The surface this nanobody covered was a patchwork of helix and loop, where greasy side chains lay among charged ones and stretches of backbone were open to hydrogen bonding. It belonged to an arsenate resistance operon repressor from Bacillota. All the structures and binding outcomes we will discuss were predicted by computation, and none was measured.

Here is the target sequence: MKMNTIEIYDSKLTDVRAGCGGNSEVMRIATIIKALVAEGKNIHRYGLIENPEMFTVNKIVDEALKNESALAFPITVVDGEIKRNGTYPSNLELATWLGMTQEELVVLLMKAKMSSRSFCGGDCC

And here is the starting nanobody: QLQLVESGGGLVQAGGSMRLSCAASRNIKFPEVGWHRQAPGKQRELVAKILVLRIDYADSVKGRFTISRDNTKNTVYLQMNSLKVEDTAVYYCAAINIDTADQYWGQGTQVTVSS

Folding the sequences together gives this model.
């Protein structure tokens, strides 16, 4: 079985502007990445603020940032190739790149939904 | 609305120096600020930018130009040294709010480098 590597390069990992309401896409991607990592999938997300060195070590990302505006964020790299920029990939795209079926994705998402309920203790969720 | 106003352009002899300034109308921090230029008959090109802590320069200006910002004055600077005739262009200040995808451009300032 071939195990692809997914790397998502963001301007930051936390959207402090959003407060409790959050950027829903940031929340979605953080939730599914946590679930995918828990299932042993090779997926990583880096923030320029939190992990600045990762943005120069990966040369395809480094060159993209030199030549493009910050509107290229988020940048999704699959096995060393940029597959998305400007938007996050869908949950289905992530699952497909990682060799998962739609049925496996549904199970994963149900698990993640149950887990996020247990982590949300405030009024905002 | 946010406005960006460039100043400091003009005529300068080759080999000379010039400093451009870009003042923002609001006290707003942006993760990306930068300078672009457009020479006659050419596409607008990036000259220099600051993205958070990362600074990038066009290859044609590396070692000659320096970008900086003063967030207390809402001002971005471009120090241009060892100017060449090919640096002649209209220089534009830009700011990008990457959270909202809003781009802001100044109206431009002419830099003319004479031989």
């Amino acid at each position: 079985m071939k195990m692809n590597t997914i790397e998502i390069y963001d301007s930051k990992l936390t959207d402090v502007r959003a407060g409790c309401g959050g950027n829903s896409e940031v929340m979605r991607i953080a939730t599914i990445i946590k679930a995918l990592v828990a299932e042993g999938k090779n997926i990583h997300r880096y923030g320029l603020i939190e992990n600045p060195e990762m943005f120069t070590v990966n040369k395809i990302v480094d060159e993209a940032l030199k030549n493009e505006s910050a509107l290229a964020f988020p940048i999704t790299v699959v096995d060393g190739e940029i597959k998305r920029n400007g938007t996050y990939p869908s949950n289905l795209e992530l699952a497909t790149w990682l060799g998962m079926t739609q049925e496996e994705l549904v199970v994963l998402l149900m698990k993640a939904k149950m887990s996020s309920r247990s982590f949300c203790g405030g009024d905002c969720c | 609305q946010l406005q960006l106003v460039e100043s400091g352009g003009g005529l300068v002899q080759a080999g000379g120096s010039m400093r451009l300034s870009c003042a923002a109308s609001r006290n707003i921090k942006f993760p990306e600020v930068g300078w672009h230029r457009q020479a006659p008959g050419k596409q607008r090109e990036l000259v220099a930018k600051i993205l958070v802590l990362r600074i990038d320069y066009a290859d044609s200006v590396k070692g000659r130009f320096t970008i900086s910002r003063d967030n207390t004055k809402n001002t971005v600077y471009l120090q241009m040294n060892s100017l060449k005739v090919e640096d002649t262009a209209v220089y534009y200040c830009a700011a990008i709010n990457i959270d909202t995808a809003d781009q802001y451009w100044g109206q431009g300032t002419q830099v003319t480098v004479s031989s």

Numbering runs sequentially along each chain, with no antibody scheme. In the binder's first recognition loop, CDR1, E32 lay against target S69 and A70. In CDR2, K49 hydrogen-bonded to the target's backbone, L51 and V52 met target L48, and R54 formed a salt bridge with target D62. In CDR3, I96 and I98 supplied hydrophobic contact, while D99 paired with target K12. This design was our first lead.

## Variant 1

Together, D56G and T100A were predicted to weaken binding greatly. Binder D56 had rested against target K66, whereas T100 had no regular partner. With both replaced, the nanobody could not be placed reliably. Glycine may have removed useful contact or loosened CDR2, though the pairing left the cause open.

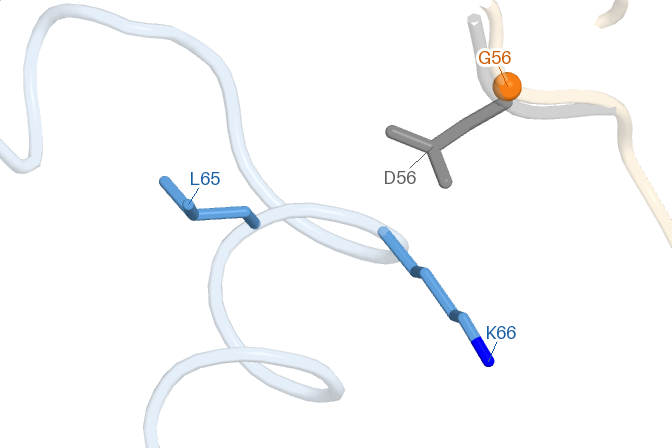
D56G is overlaid on the earlier pose near target L65 and K66, with the old side chain gray, the new residue orange and the target blue. In every panel, a dashed line is a polar contact in that particular model; only those that persist from model to model count as bonds in the text.

## Variant 2

A101H outperformed the current lead in silico and was carried forward. The alanine had only grazed target L71, but histidine packed against it and hydrogen-bonded to the backbone of target A70. A ring with polar nitrogens can do both jobs, which probably explained the gain. Elsewhere, binder E32 and K49 gained hydrogen bonds to target S69, and K49 traded the backbone of target E68 for that of K66.

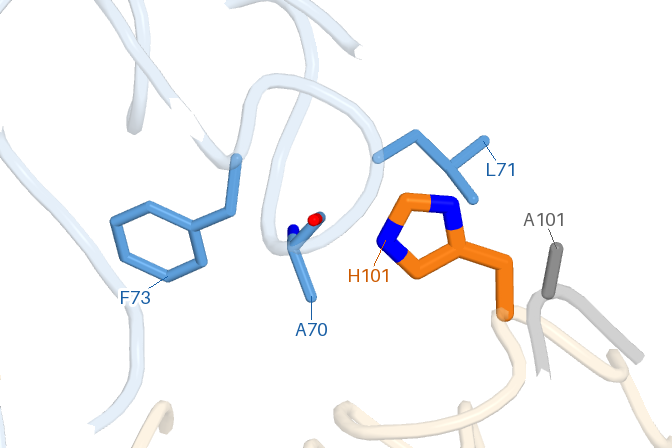
A101H is shown with target A70, L71 and F73.

## Variant 3

Q103P was predicted to be very harmful. The glutamine had merely brushed target L71, yet proline left no dependable binding arrangement. So faint a contact hardly explained the loss; proline, which restricts the backbone and lacks an amide hydrogen, may have distorted CDR3.

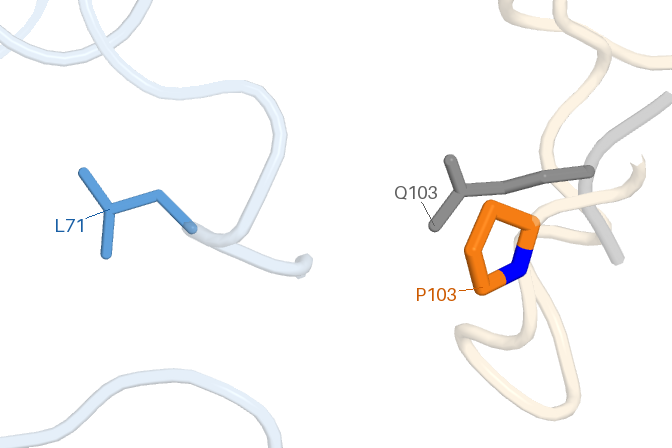
Q103P appears beside target L71.

## Variant 4

With F30V and K49V, the nanobody was expected to be a much weaker binder. Binder F30 had leaned on target I49, and binder K49 had hydrogen-bonded to target S69 and the backbone of L65 and K66. No convincing complex remained. Valine has neither phenylalanine's reach nor lysine's amino group, so either loss could have mattered.

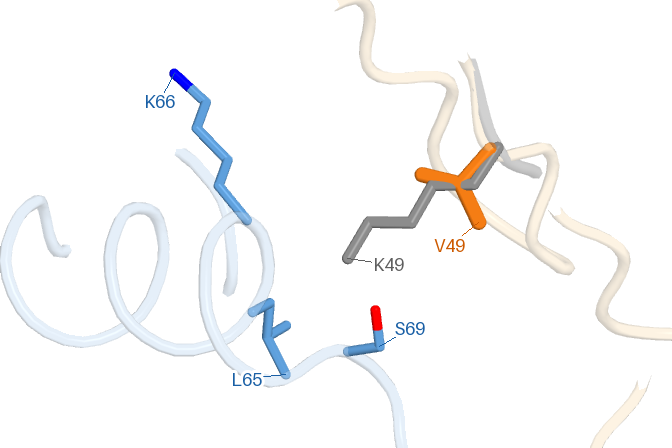
K49V is overlaid on the earlier pose near target L65, K66 and S69.

## Variant 5

L51V, N97D and I98L together underperformed badly in silico. Binder L51 had nestled against target L48, A70 and F73, and I98 against target S11 and A70, while N97 had no lasting contact. The variant's placement was uncertain. Keeping both packing residues hydrophobic was evidently not enough in this combination.

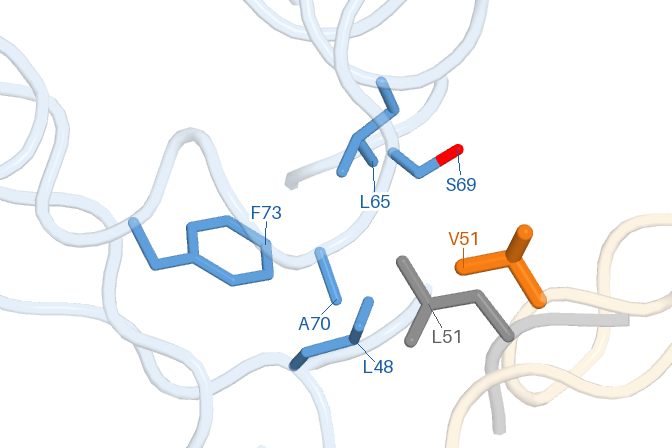
L51V is drawn among target L48, L65, S69, A70 and F73.

## Variant 6

Combining L51V, R54E and I98M was predicted to weaken binding sharply, with no clear docking position. Binder R54 had engaged both the charge and the backbone of target D62. Glutamate would face that acid with another negative charge, a plausible penalty, although the two altered hydrophobic residues could also have contributed.

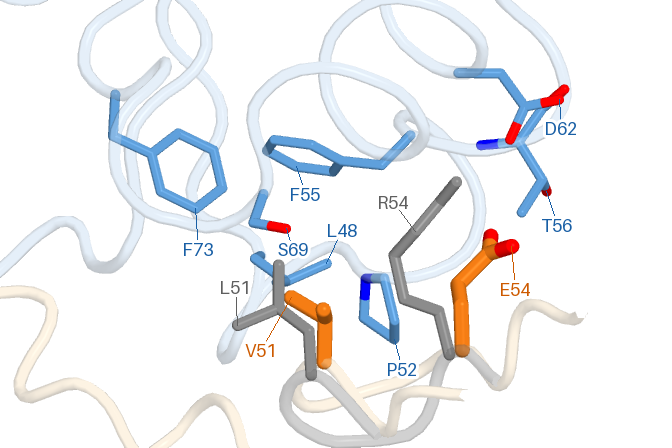
R54E and L51V are overlaid on the earlier pose near target L48, D62 and F73.

## Variant 7

The set V52A, R54N and D99S was predicted to be severely harmful, and the interface became uncertain. Binder V52 had touched target L48 and I49, R54 had paired with target D62, and D99 with target K12 and R17. Neutral replacements cannot form those salt bridges, and alanine offers less packing surface, so several losses may have added up.

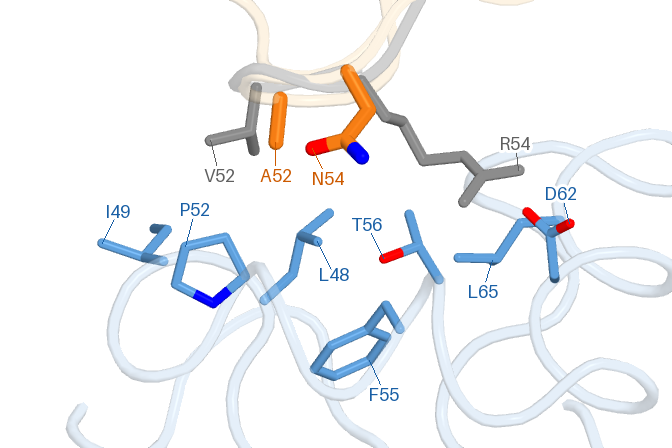
R54N and V52A are overlaid on the earlier pose near target L48, I49 and D62.

## Variant 8

I96M with I98P underperformed the current lead in silico. Where binder I96 had packed against target L71, methionine only skimmed S69, A70 and L71. Binder P98 kept the contacts with target S11 and A70 and added F73, while H101 reached target G86. Perhaps looser packing at position 96, or a stiffer loop, outweighed those additions.

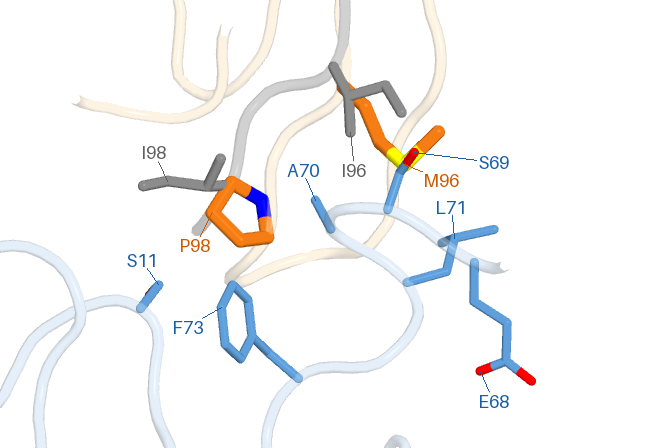
I98P and I96M appear with target S11, A70, L71 and F73.

## Variant 9

L51M, D99E and H101V were expected to make a far weaker binder, and no trustworthy complex emerged. Valine could not reproduce the histidine ring's polar character beside target A70. The other substitutions preserved hydrophobicity near target L48 and negative charge near K12 and R17, but their altered reach may have mattered too.

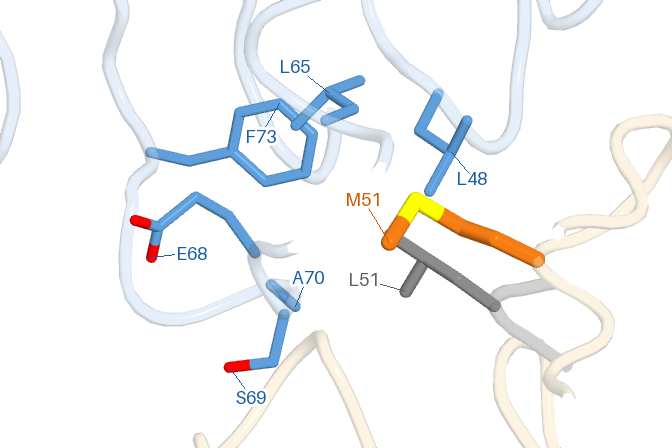
L51M is shown with target residues including L48, A70 and F73.

## Variant 10

For F30P, E32Y and I98A, the prediction was greatly weakened binding, without a settled orientation. Binder E32 had hydrogen-bonded to target S69 and the backbone of A70, where a bulky tyrosine might fit poorly. The other substitutions shrank side chains that had covered target I49, S11 and A70.

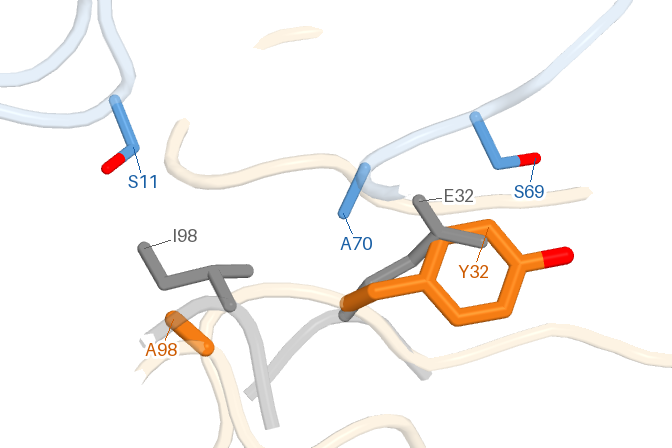
I98A and E32Y are overlaid on the earlier pose near target S11, S69 and A70.

## Variant 11

L51I, I96A and I98F were jointly predicted to be harmful. Binder F98 gained target L48 and I49, but A96 let go of target L71, and I51 made only glancing contacts. Binder K49 also lost its hydrogen bond to target S69, and V52 its contact with target I49. The larger ring apparently could not make up for a looser fit elsewhere.

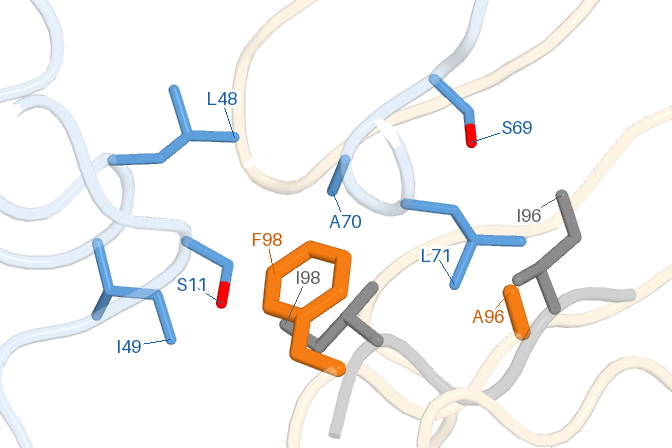
I98F and I96A appear with target S11, L48, I49, A70 and L71.

## Variant 12

N97D alone was predicted to be harmless, performing about the same as the current lead, which stayed in place. Neither asparagine nor aspartate held a consistent target contact at this CDR3 position, so the new charge presumably had little to act on.

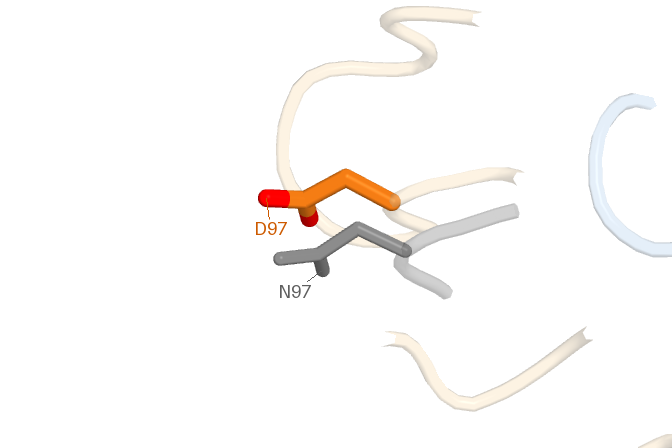
N97D is shown with no target residue close enough to draw.

## Variant 13

V52A, R54L and I96V underperformed by a wide margin in silico, leaving the binding geometry unresolved. Leucine might have preserved the arginine's packing against target L65, but could not pair with D62. The other substitutions trimmed side chains facing target L48, I49 and L71, possibly compounding the loss.

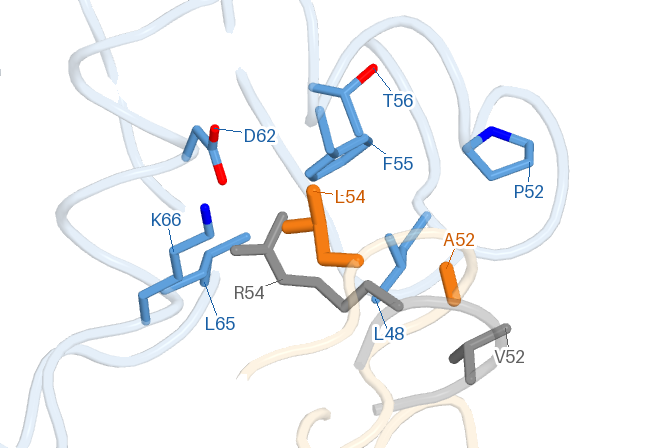
R54L and V52A are drawn with target L48, D62 and L65.

## Variant 14

P31Y, L51I and L53G were predicted to strengthen binding, and all three entered the current lead. Binder positions 31 and 53 had no stable target contact before or after, and I51 kept target L48 while giving up A70 and F73. Meanwhile, binder F30 gained target K12, and binder I96 replaced I98 against target A70. These contacts did not clearly explain the improvement; the loops may have settled differently.

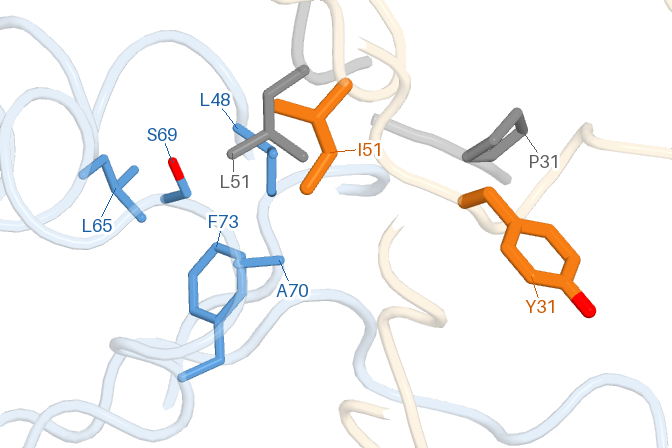
L51I and P31Y are shown with target L48, A70 and F73.

## Variant 15

A nanobody carrying E32T, V52M and R54K was expected to be a much weaker binder, and it found no well-defined position on the target. Threonine might not reach target S69 and A70 as glutamate had, and methionine might crowd target L48 and I49. Lysine kept the positive charge facing target D62 but lacked arginine's broad hydrogen-bonding group.

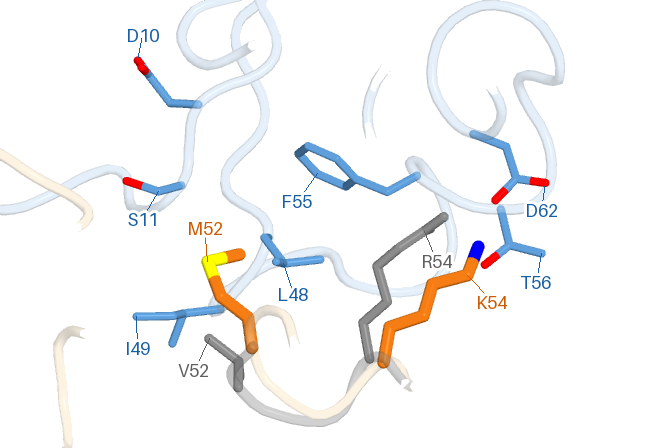
R54K and V52M are overlaid on the earlier pose near target L48, I49 and D62.

## Variant 16

K29Y with N97D outperformed the current lead in silico, and both were kept. Neither position had been steadily engaged before. Now binder Y29 brushed target I49, and D97 formed a salt bridge with target R17. Binder F30 also gained R17, while V52 lost target L48. Since N97D alone had changed little, its salt bridge may have depended on K29Y or on the substitutions from variant 14.

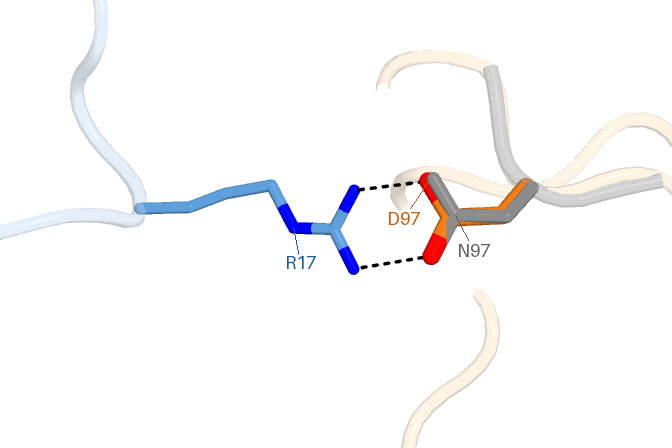
N97D appears beside target R17.

## What the target wants

The best design overall was variant 16, which carried K29Y, P31Y, L51I, L53G, N97D and A101H and was expected to be a far stronger binder than the start.

Here is its sequence: QLQLVESGGGLVQAGGSMRLSCAASRNIYFYEVGWHRQAPGKQRELVAKIIVGRIDYADSVKGRFTISRDNTKNTVYLQMNSLKVEDTAVYYCAAIDIDTHDQYWGQGTQVTVSS

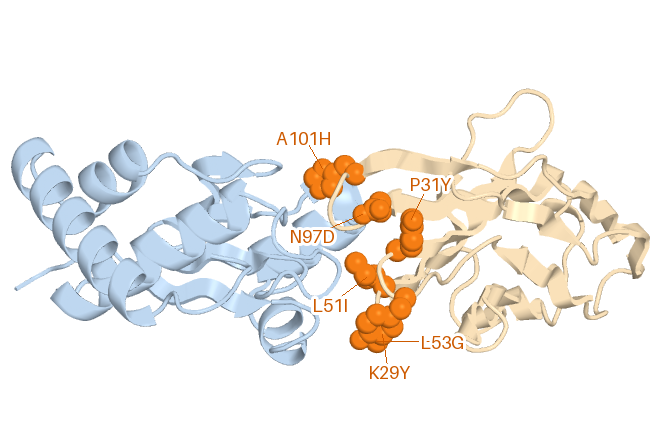
The final complex shows the target in pale blue and the binder in pale orange, with side chains that differ from the start as orange spheres.

So what should we take away? The predictions favored complementary charges: arginine at binder position 54 facing target D62, and aspartates at 97 and 99 facing the basic patch of target K12 and R17. Along the target stretch from L65 to F73, they favored side chains able to hydrogen-bond to backbone, namely binder E32, K49 and H101. Only the histidine's benefit was isolated by a single substitution.

The favored hydrophobic contacts placed binder F30 and V52 against target I49, binder I51 against target L48, binder I96 against target A70 and L71, and binder I98 against target S11 and K12.

The predictions argued against proline at binder position 103, and against combinations that replaced E32, K49 or R54, shrank the packing residues, or swapped out the CDR3 isoleucines, even for similar side chains. Because most substitutions came in groups, those warnings apply more firmly to the combinations than to any one member.